# Side-chain preferences of a nanobody against a PPM-type phosphatase domain

The target is a PPM-type phosphatase domain-containing protein from Opitutae, and the sequence used may represent only one of its domains. The binder is a nanobody (VHH), numbered sequentially along its chain rather than by an antibody convention.

Target sequence: MFITAQAAYYCYRDRTFKLASAGHCPAFLSRPNESFPEQLNAEGLPLGIQSDYIYEERLFKLFEGDRLVFITDGIYGAENQAGEMLGLSGFARYLPQIWQGGFEEVPENALAVVATHAQGGASQDDKTLLALEVL

Starting nanobody: QVQLVESGGGLVQAGGSLRLSCAASGFTSSDIVVHWYRQAPGKEREWVAAIEWIDGSTHYADSVKGRFTISRDNAKNTVYLQMNSLKPEDTAVYYCNVEEFLSDDDWSNYWGQGTQVTVSS

Here is the predicted structure of the unmutated complex.
Amino acid sequence: MFITAQAAYYCYRDRTFKLASAGHCPAFLSRPNESFPEQLNAEGLPLGIQSDYIYEERLFKLFEGDRLVFITDGIYGAENQAGEMLGLSGFARYLPQIWQGGFEEVPENALAVVATHAQGGASQDDKTLLALEVL
Amino acid sequence: QVQLVESGGGLVQAGGSLRLSCAASGFTSSDIVVHWYRQAPGKEREWVAAIEWIDGSTHYADSVKGRFTISRDNAKNTVYLQMNSLKPEDTAVYYCNVEEFLSDDDWSNYWGQGTQVTVSS
């Protein structure tokens, strides 16, 4: 039995973002004036695979205007009628569209992207997205 | 080597039309998305429209829906942005951007040099 997890910490003092991951998918970082997200990742085994596994922290520098999106498998794992998952690349290609109109519209735009891919397929899988913007 | 060359910018009166072109070459992957972005002085770069290379699917920012049309000509490896009913707020440098997806977690993007569009009131 195993569980995927991700833990993040942001320090205002030095604008350092720390990330540790137990098998969870990468977060997406969009910088101002860049159209294309970076993947923020920290490698680690899922919880419950190896009891003495030591997780590394990965450090990233964030700047004013940086935007982060965290997603769960309910989003990238959403399937269309042909059974094809949206995928990480499938989600990433829509991030410009998702961020249009600013921070407040991100949840609605992201759900619209997932719904369009699923073509009305009614999955009860939880779809969790967390959006952050550095002020 | 990937090359992107924009053209078609210029000065136009409000209500007018303009067509931008992005000539693109050097791609080896068919999983490509071509975008148009714009940046007005002192503002962040703003996404405008996208076209999926394989199936021709198009997407538009809310601010340009119904006025702008993105299209492609595969024989010429060229993407067009037809801009109708132009407004002064459309004034910006317009950039062509190509996303090339190599795998589910490996992708690259490329930028053109930009072409100026100025809409006078």
């Amino acid at each position: 039995m195993f569980i995927t997890a991700q833990a993040a910490y942001y320090c205002y003092r030095d604008r350092t973002f720390k990330l540790a991951s137990a098998g969870h998918c990468p977060a997406f970082l969009s910088r101002p004036n860049e159209s294309f997200p970076e993947q923020l990742n920290a490698e680690g085994l899922p919880l419950g695979i190896q009891s003495d596994y030591i997780y590394e922290e990965r450090l990233f520098k964030l700047f004013e205007g940086d935007r982060l999106v965290f997603i769960t498998d309910g989003i990238y794992g959403a399937e269309n009628q042909a059974g094809e998952m949206l995928g990480l690349s499938g989600f990433a290609r829509y991030l410009p569209q998702i961020w249009q109109g600013g921070f407040e519209e991100v949840p609605e735009n992201a759900l619209a992207v997932v719904a369009t891919h699923a073509q009305g397929g009614a999955s009860q899988d939880d779809k969790t997205l967390l959006a952050l913007e550095v002020l | 080597q990937v090359q992107l060359v924009e053209s078609g910018g210029g000065l136009v009166q409000a209500g007018g039309s303009l067509r931008l072109s992005c000539a693109a070459s050097g791609f080896t992957s068919s999983d490509i998305v071509v975008h148009w972005y714009r940046q007005a002085p002192g503002k962040e770069r703003e996404w405008v429209a996208a076209i999926e290379w394989i199936d021709g699917s198009t997407h538009y920012a809310d601010s340009v829906k119904g006025r702008f049309t993105i299209s492609r000509d595969n024989a010429k490896n060229t993407v067009y942005l037809q801009m109708n009913s132009l407004k002064p707020e459309d004034t910006a440098v317009y950039y062509c951007n190509v996303e090339e997806f190599l795998s589910d977690d490996d992708w690259s993007n490329y930028w053109g040099q930009g072409t100026q569009v100025t809409v006078s009131s």

The target site has two neighboring parts. One is a helical stretch that includes L88, S89, A92, R93, Y94, P96 and Q97, flanked by loop residues G87 and Q100. The other combines strand residues F28, F36, P37 and Q39 with the loop from N33 to S35.

All structures and outcomes described here are computational predictions, untested by experiment. Each candidate is made from the best design so far, called the baseline, and is compared with it.

## 1. D106->N

Once D106->N is introduced, the nanobody is predicted to become a much weaker binder. D106 lies in CDR3 and has no stable contact with the target, yet with asparagine there the complex cannot be modelled reliably. The contacts do not explain this result, and the starting design remains the baseline.

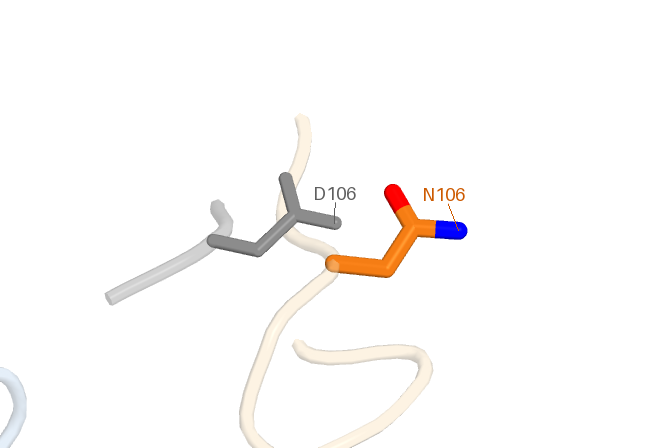
D106->N overlaid on the baseline pose, with the old side chain gray and the new one orange; target residues, blue in these close-ups, are too distant to be drawn. The close-ups each come from a single predicted structure, whose polar contacts are dashed; some don't hold up in repeat predictions, and the text doesn't count them.

## 2. D55->K, E99->Q and D106->Y

For D55->K, E99->Q and D106->Y together, the predicted binding verdict is neutral. Binder positions 55 (CDR2) and 106 make no lasting contact before or after, and Q99 in CDR3 rests against target F36 as the glutamate did. Binder E52 loses its salt bridge to target R93 without an evident net cost. The mutations are not kept, but they show that D106 can be replaced, at least in this combination.

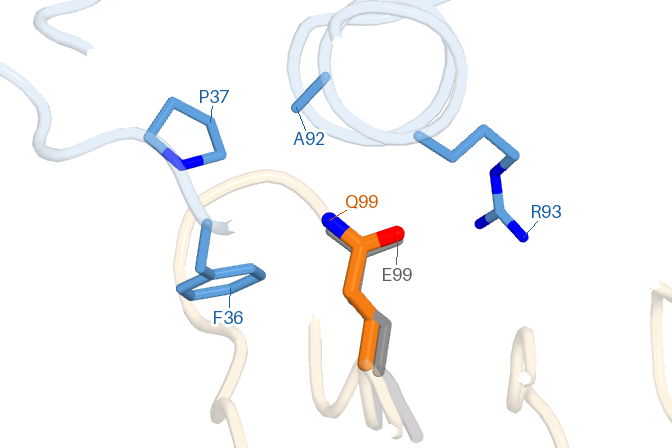
E99->Q beside target F36, P37, A92 and R93.

## 3. H59->W

Our model suggests that H59->W enhances recognition of the target. In CDR2, both histidine and tryptophan lie against target Y94 and Q97 and form a hydrogen bond with Q97. The larger indole plausibly covers this part of the helix more fully while still offering a ring NH. Binder D62 also ceases to sit near the like-charged target E105, which may help. This candidate becomes the baseline.

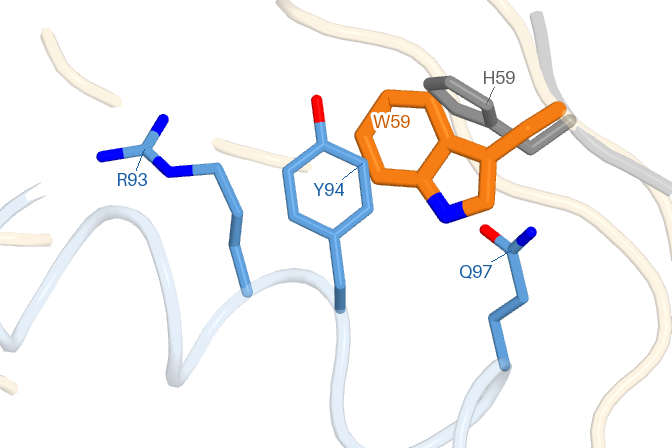
H59->W with target R93, Y94 and Q97.

## 4. H35->Y

Predicted binding after H35->Y is far worse than that of the baseline. The CDR1 histidine only grazes target R93 and P96, and the tyrosine variant yields no dependable complex. The longer side chain may be hard to accommodate among its present neighbors, although no contacts are available to confirm this. The baseline keeps H35.

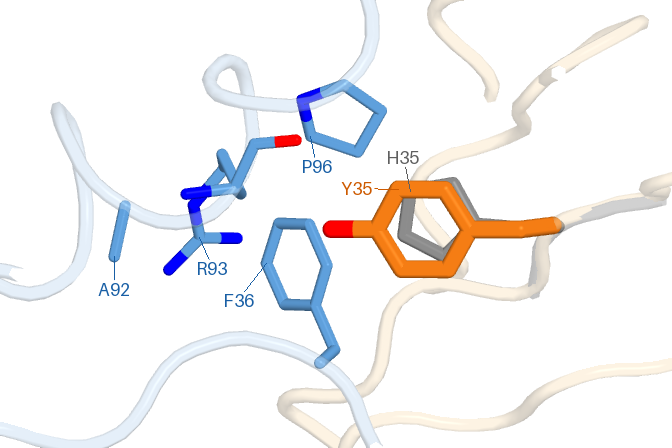
H35->Y superimposed on the baseline pose, near target F36, A92, R93 and P96.

## 5. W59->Q, F101->Q and D104->Q

With W59->Q, F101->Q and D104->Q in place, the nanobody is expected to bind much more weakly, and its position on the target becomes uncertain. Besides removing the W59 ring, the mutations alter CDR3, where F101 lies against target S89 and R93. Nearby, binder D104 fits against target G87 and L88, with hydrogen bonds to the L88 and S89 backbone and the S89 side chain. Flexible glutamines probably reproduce neither the aromatic surfaces nor this short-range geometry, but the loss cannot be assigned to any one mutation. None is retained.

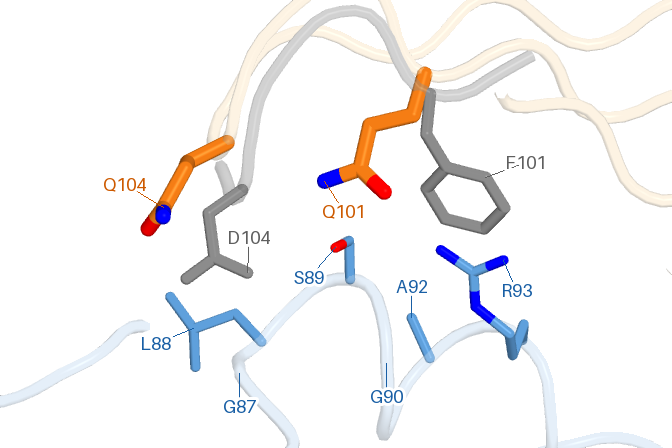
D104->Q and F101->Q placed on the baseline pose, alongside target G87, L88, S89 and R93.

## 6. W107->L

The computed verdict on W107->L is strongly unfavorable. W107 in CDR3 spans both parts of the site, touching target F28 and Q39 on the strands and L88, S89 and A92 on the helix. With leucine, no trustworthy binding mode emerges. Leucine is hydrophobic but presumably too small to bridge these surfaces, and the baseline is unchanged.

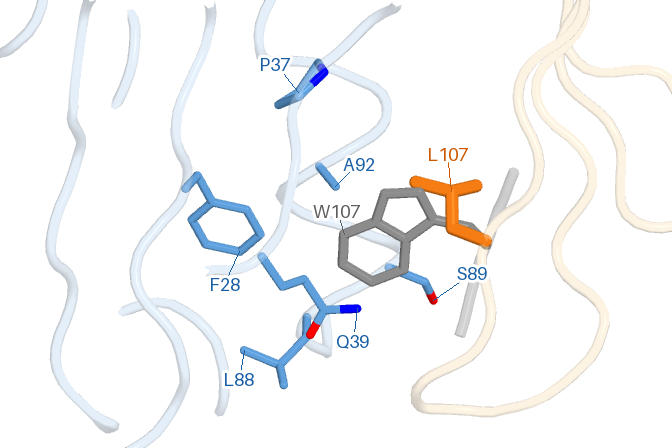
W107->L overlaid on the baseline pose, among target F28, Q39, L88, S89 and A92.

## 7. E99->M, D105->T and N109->G

The model suggests that the CDR3 mutations E99->M, D105->T and N109->G greatly enhance recognition of the target. Whereas binder E99 touches only target F36, methionine reaches F36, P37 and R93, a largely nonpolar surface that should suit an uncharged side chain. Binder T105 preserves the backbone hydrogen bond to target Q39.

Binder G109 gives up the asparagine's contact with target F36 and instead bonds to target S35 through its backbone. Further hydrogen bonds appear from binder N97 to the target S35 backbone, from the binder Y110 backbone to S35, and from framework W111 to the target N33 backbone. Removing a side chain may let the chains approach more closely, though the individual contributions are not separated here. All three mutations enter the baseline.

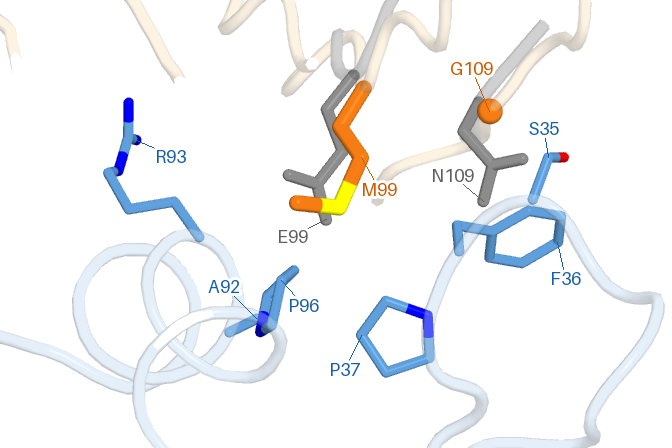
E99->M and N109->G with target S35, F36, P37 and R93.

## 8. F101->E

After F101->E, modelled binding falls far below that of the baseline. The glutamate still touches target S89 and R93 and adds a hydrogen bond to S89, but forms no salt bridge with the arginine. Binder D104 gains a backbone hydrogen bond to S89 while losing contact with target G87. The hydrogen bonds from binder W59 to target Q97 and from binder N97 to target S35 disappear. A partly buried charge may cost more than the new bonds repay, and F101 stays.

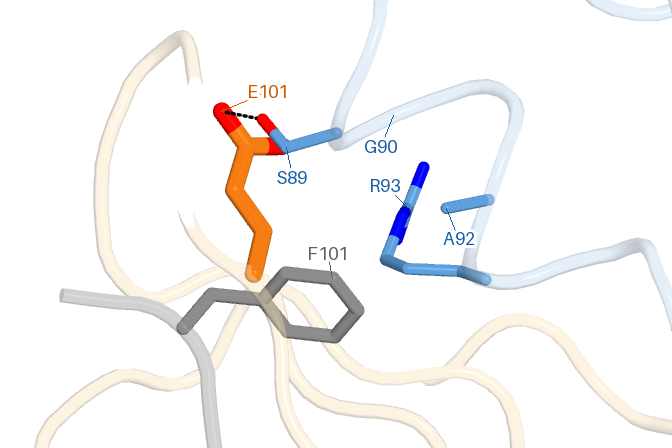
F101->E next to target S89, G90, A92 and R93.

## 9. N97->G, F101->V and D104->N

Once N97->G, F101->V and D104->N are introduced, the nanobody is predicted to bind neither more tightly nor more weakly. Binder G97 merely brushes target S35, and binder G109 also loses its hydrogen bond there. Binder V101 makes only light contact with target S89 and R93, while N104 keeps the aspartate's bonds to the target backbone but not that to the S89 side chain. Framework E44 also comes near the like-charged target E133.

The contacts do not explain why these losses cost so little. A small nonpolar residue at binder position 101 is evidently tolerated in this combination, but the candidate is not adopted.

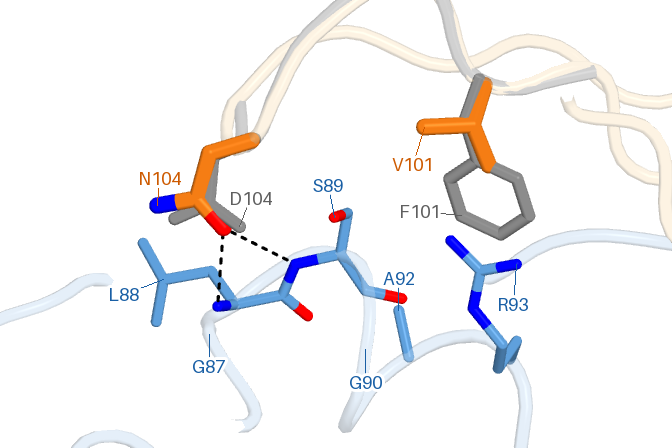
D104->N and F101->V with target G87, L88, S89 and R93.

## 10. W107->Y

For W107->Y, the predicted verdict is highly unfavorable. In the current baseline, the tryptophan touches target F28, F36, Q39, L88, S89 and A92 and donates a hydrogen bond to the P37 backbone. Tyrosine contacts F36, P37 and Q39 and bonds to Q39, but loses F28 and the helix, while binder T105 loses its own bond to Q39. Together with the leucine result, this suggests that the pocket needs the full breadth of an indole. W107 is kept.

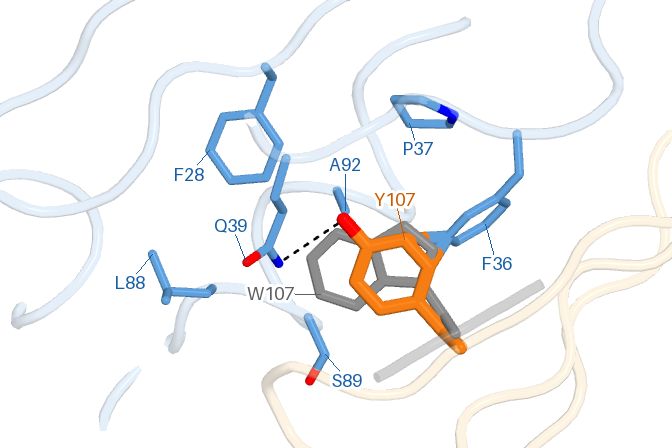
W107->Y among target F28, F36, P37, Q39, L88, S89 and A92.

## 11. G109->D

Our model indicates that G109->D hinders recognition of the target. The aspartate touches target S35 and F36 and forms hydrogen bonds with S35 and the F36 backbone. However, the glycine's backbone bond goes, as do those linking binder N97, Y110 and W111 to the target loop. A side chain here appears to hold the neighboring residues away, so the baseline retains glycine.

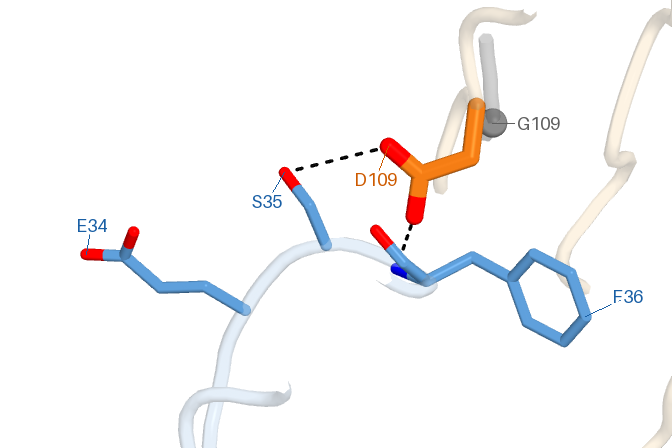
G109->D beside target E34, S35 and F36.

## 12. N97->Q, D106->H and G109->L

Binding after N97->Q, D106->H and G109->L is computed to be much worse than that of the baseline, and no reliable arrangement of the complex is found. Binder N97 and G109 both bond to target S35 in the baseline, whereas D106 only skims target Q39. Larger side chains at 97 and 109 could crowd the target loop, although the histidine may also contribute. The set is discarded.

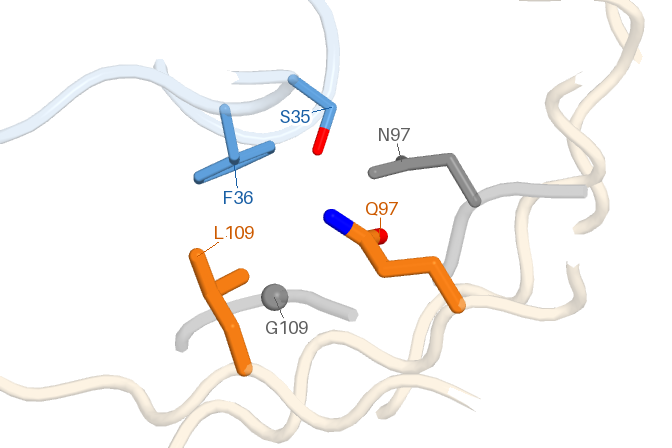
G109->L and N97->Q superimposed on the baseline pose, near target S35 and F36.

## 13. N97->S, F101->T and W107->V

When N97->S, F101->T and W107->V are combined, the nanobody is expected to be a far weaker binder, with no well-defined placement on the target. Each mutation shrinks a contacting side chain: binder N97 at target S35, F101 at target S89 and R93, and W107 between strands and helix. Losing the tryptophan could suffice, given the single replacements at that position, but its effect is not isolated here. The baseline stands.

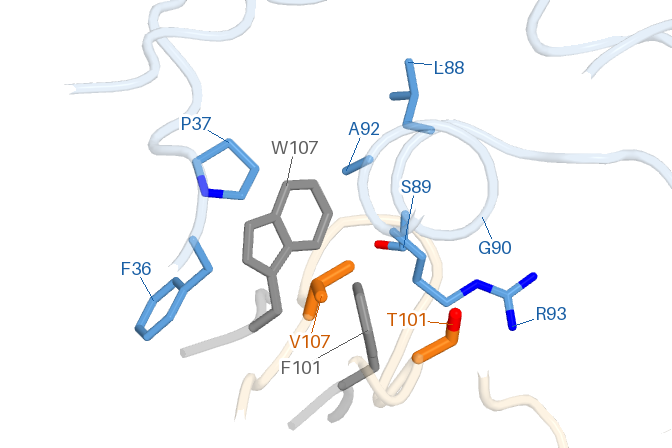
W107->V and F101->T placed on the baseline pose, with target F36, P37, L88, S89, A92 and R93.

## 14. H35->Y

For H35->Y on the present baseline, the predicted binding verdict is favorable. Histidine rests against target P96; tyrosine keeps that contact and extends to form a hydrogen bond with the R93 backbone. The gain comes despite binder W59 losing its hydrogen bond to target Q97 and binder M99 losing contact with R93.

The same mutation is strongly detrimental in candidate 4, whose baseline lacks M99, T105 and G109. The altered CDR3 presumably makes room for the tyrosine or shifts the binder to suit it. This candidate becomes the baseline.

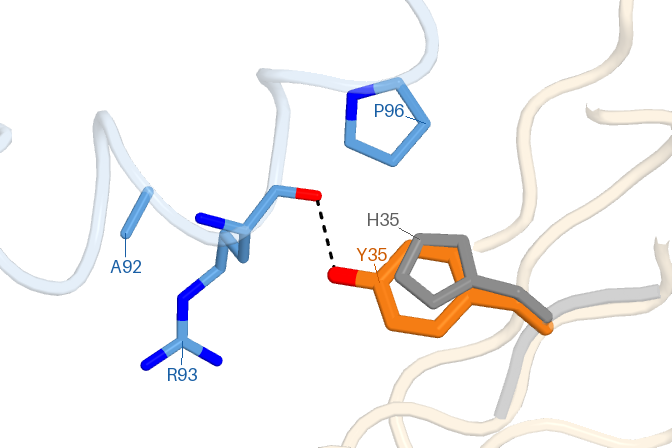
H35->Y with target A92, R93 and P96.

## 15. D104->N, S108->N and G109->S

The model suggests that D104->N, S108->N and G109->S together impair recognition of the target. Binder N104 reproduces the aspartate's contacts, and N108 loses the serine's marginal contact with target F36. Binder S109 lies against target S35 and F36, and framework R45 now touches target N33, but the hydrogen bonds from binder positions 97, 109, 110 and 111 to the target loop vanish. The resemblance to G109->D points to position 109 as the likely cause, without proving it. These mutations are not kept.

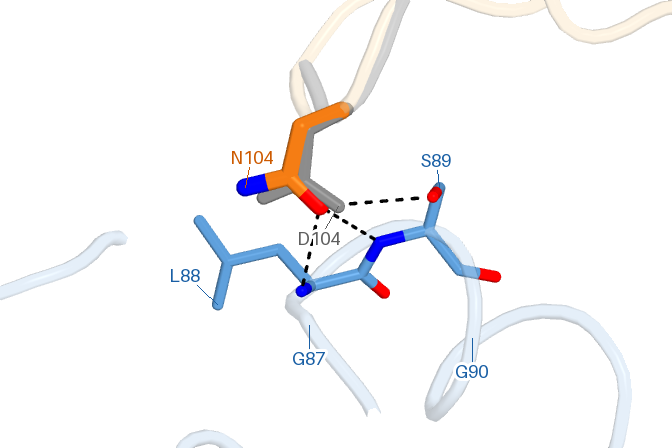
D104->N alongside target G87, L88, S89 and G90.

## The final design and the preferences of the site

Candidate 14 is the best design overall, carrying H35->Y, H59->W, E99->M, D105->T and N109->G. It is predicted to bind far better than the starting nanobody, and its interface is modelled with confidence.

Final nanobody: QVQLVESGGGLVQAGGSLRLSCAASGFTSSDIVVYWYRQAPGKEREWVAAIEWIDGSTWYADSVKGRFTISRDNAKNTVYLQMNSLKPEDTAVYYCNVMEFLSDTDWSGYWGQGTQVTVSS

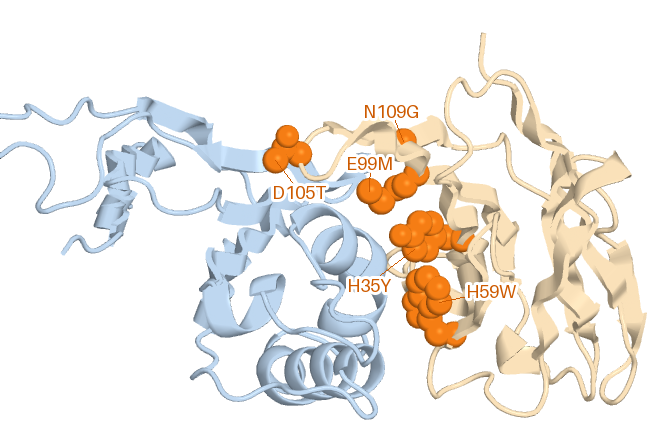
The final complex, with the target pale blue, the binder pale orange and side chains that differ from the start shown as orange spheres.

The predictions favor a binder that spans the target's strands and helix with tryptophan at position 107. Along the helix, they favor binder W59 against target Y94 and Q97, and binder Y35 against target P96 and the R93 backbone, the latter only with the altered CDR3. Binder position 101 appears to suit a nonpolar side chain, and position 104 a short aspartate or asparagine that can bond to the backbone of target L88 and S89. Binder D31 and E52 form salt bridges with target R93 and framework W47 covers target P96, Q97 and Q100, though these positions are never varied.

At the target's strands and loop, the favored arrangement, obtained together with binder T105, is binder M99 over F36 and P37, with G109 allowing close hydrogen bonding to N33 and S35. The predictions argue against a smaller residue at binder position 107, glutamate at 101 and adding a side chain at 109. They also call for caution at binder D106, where asparagine is costly for reasons the contacts do not reveal.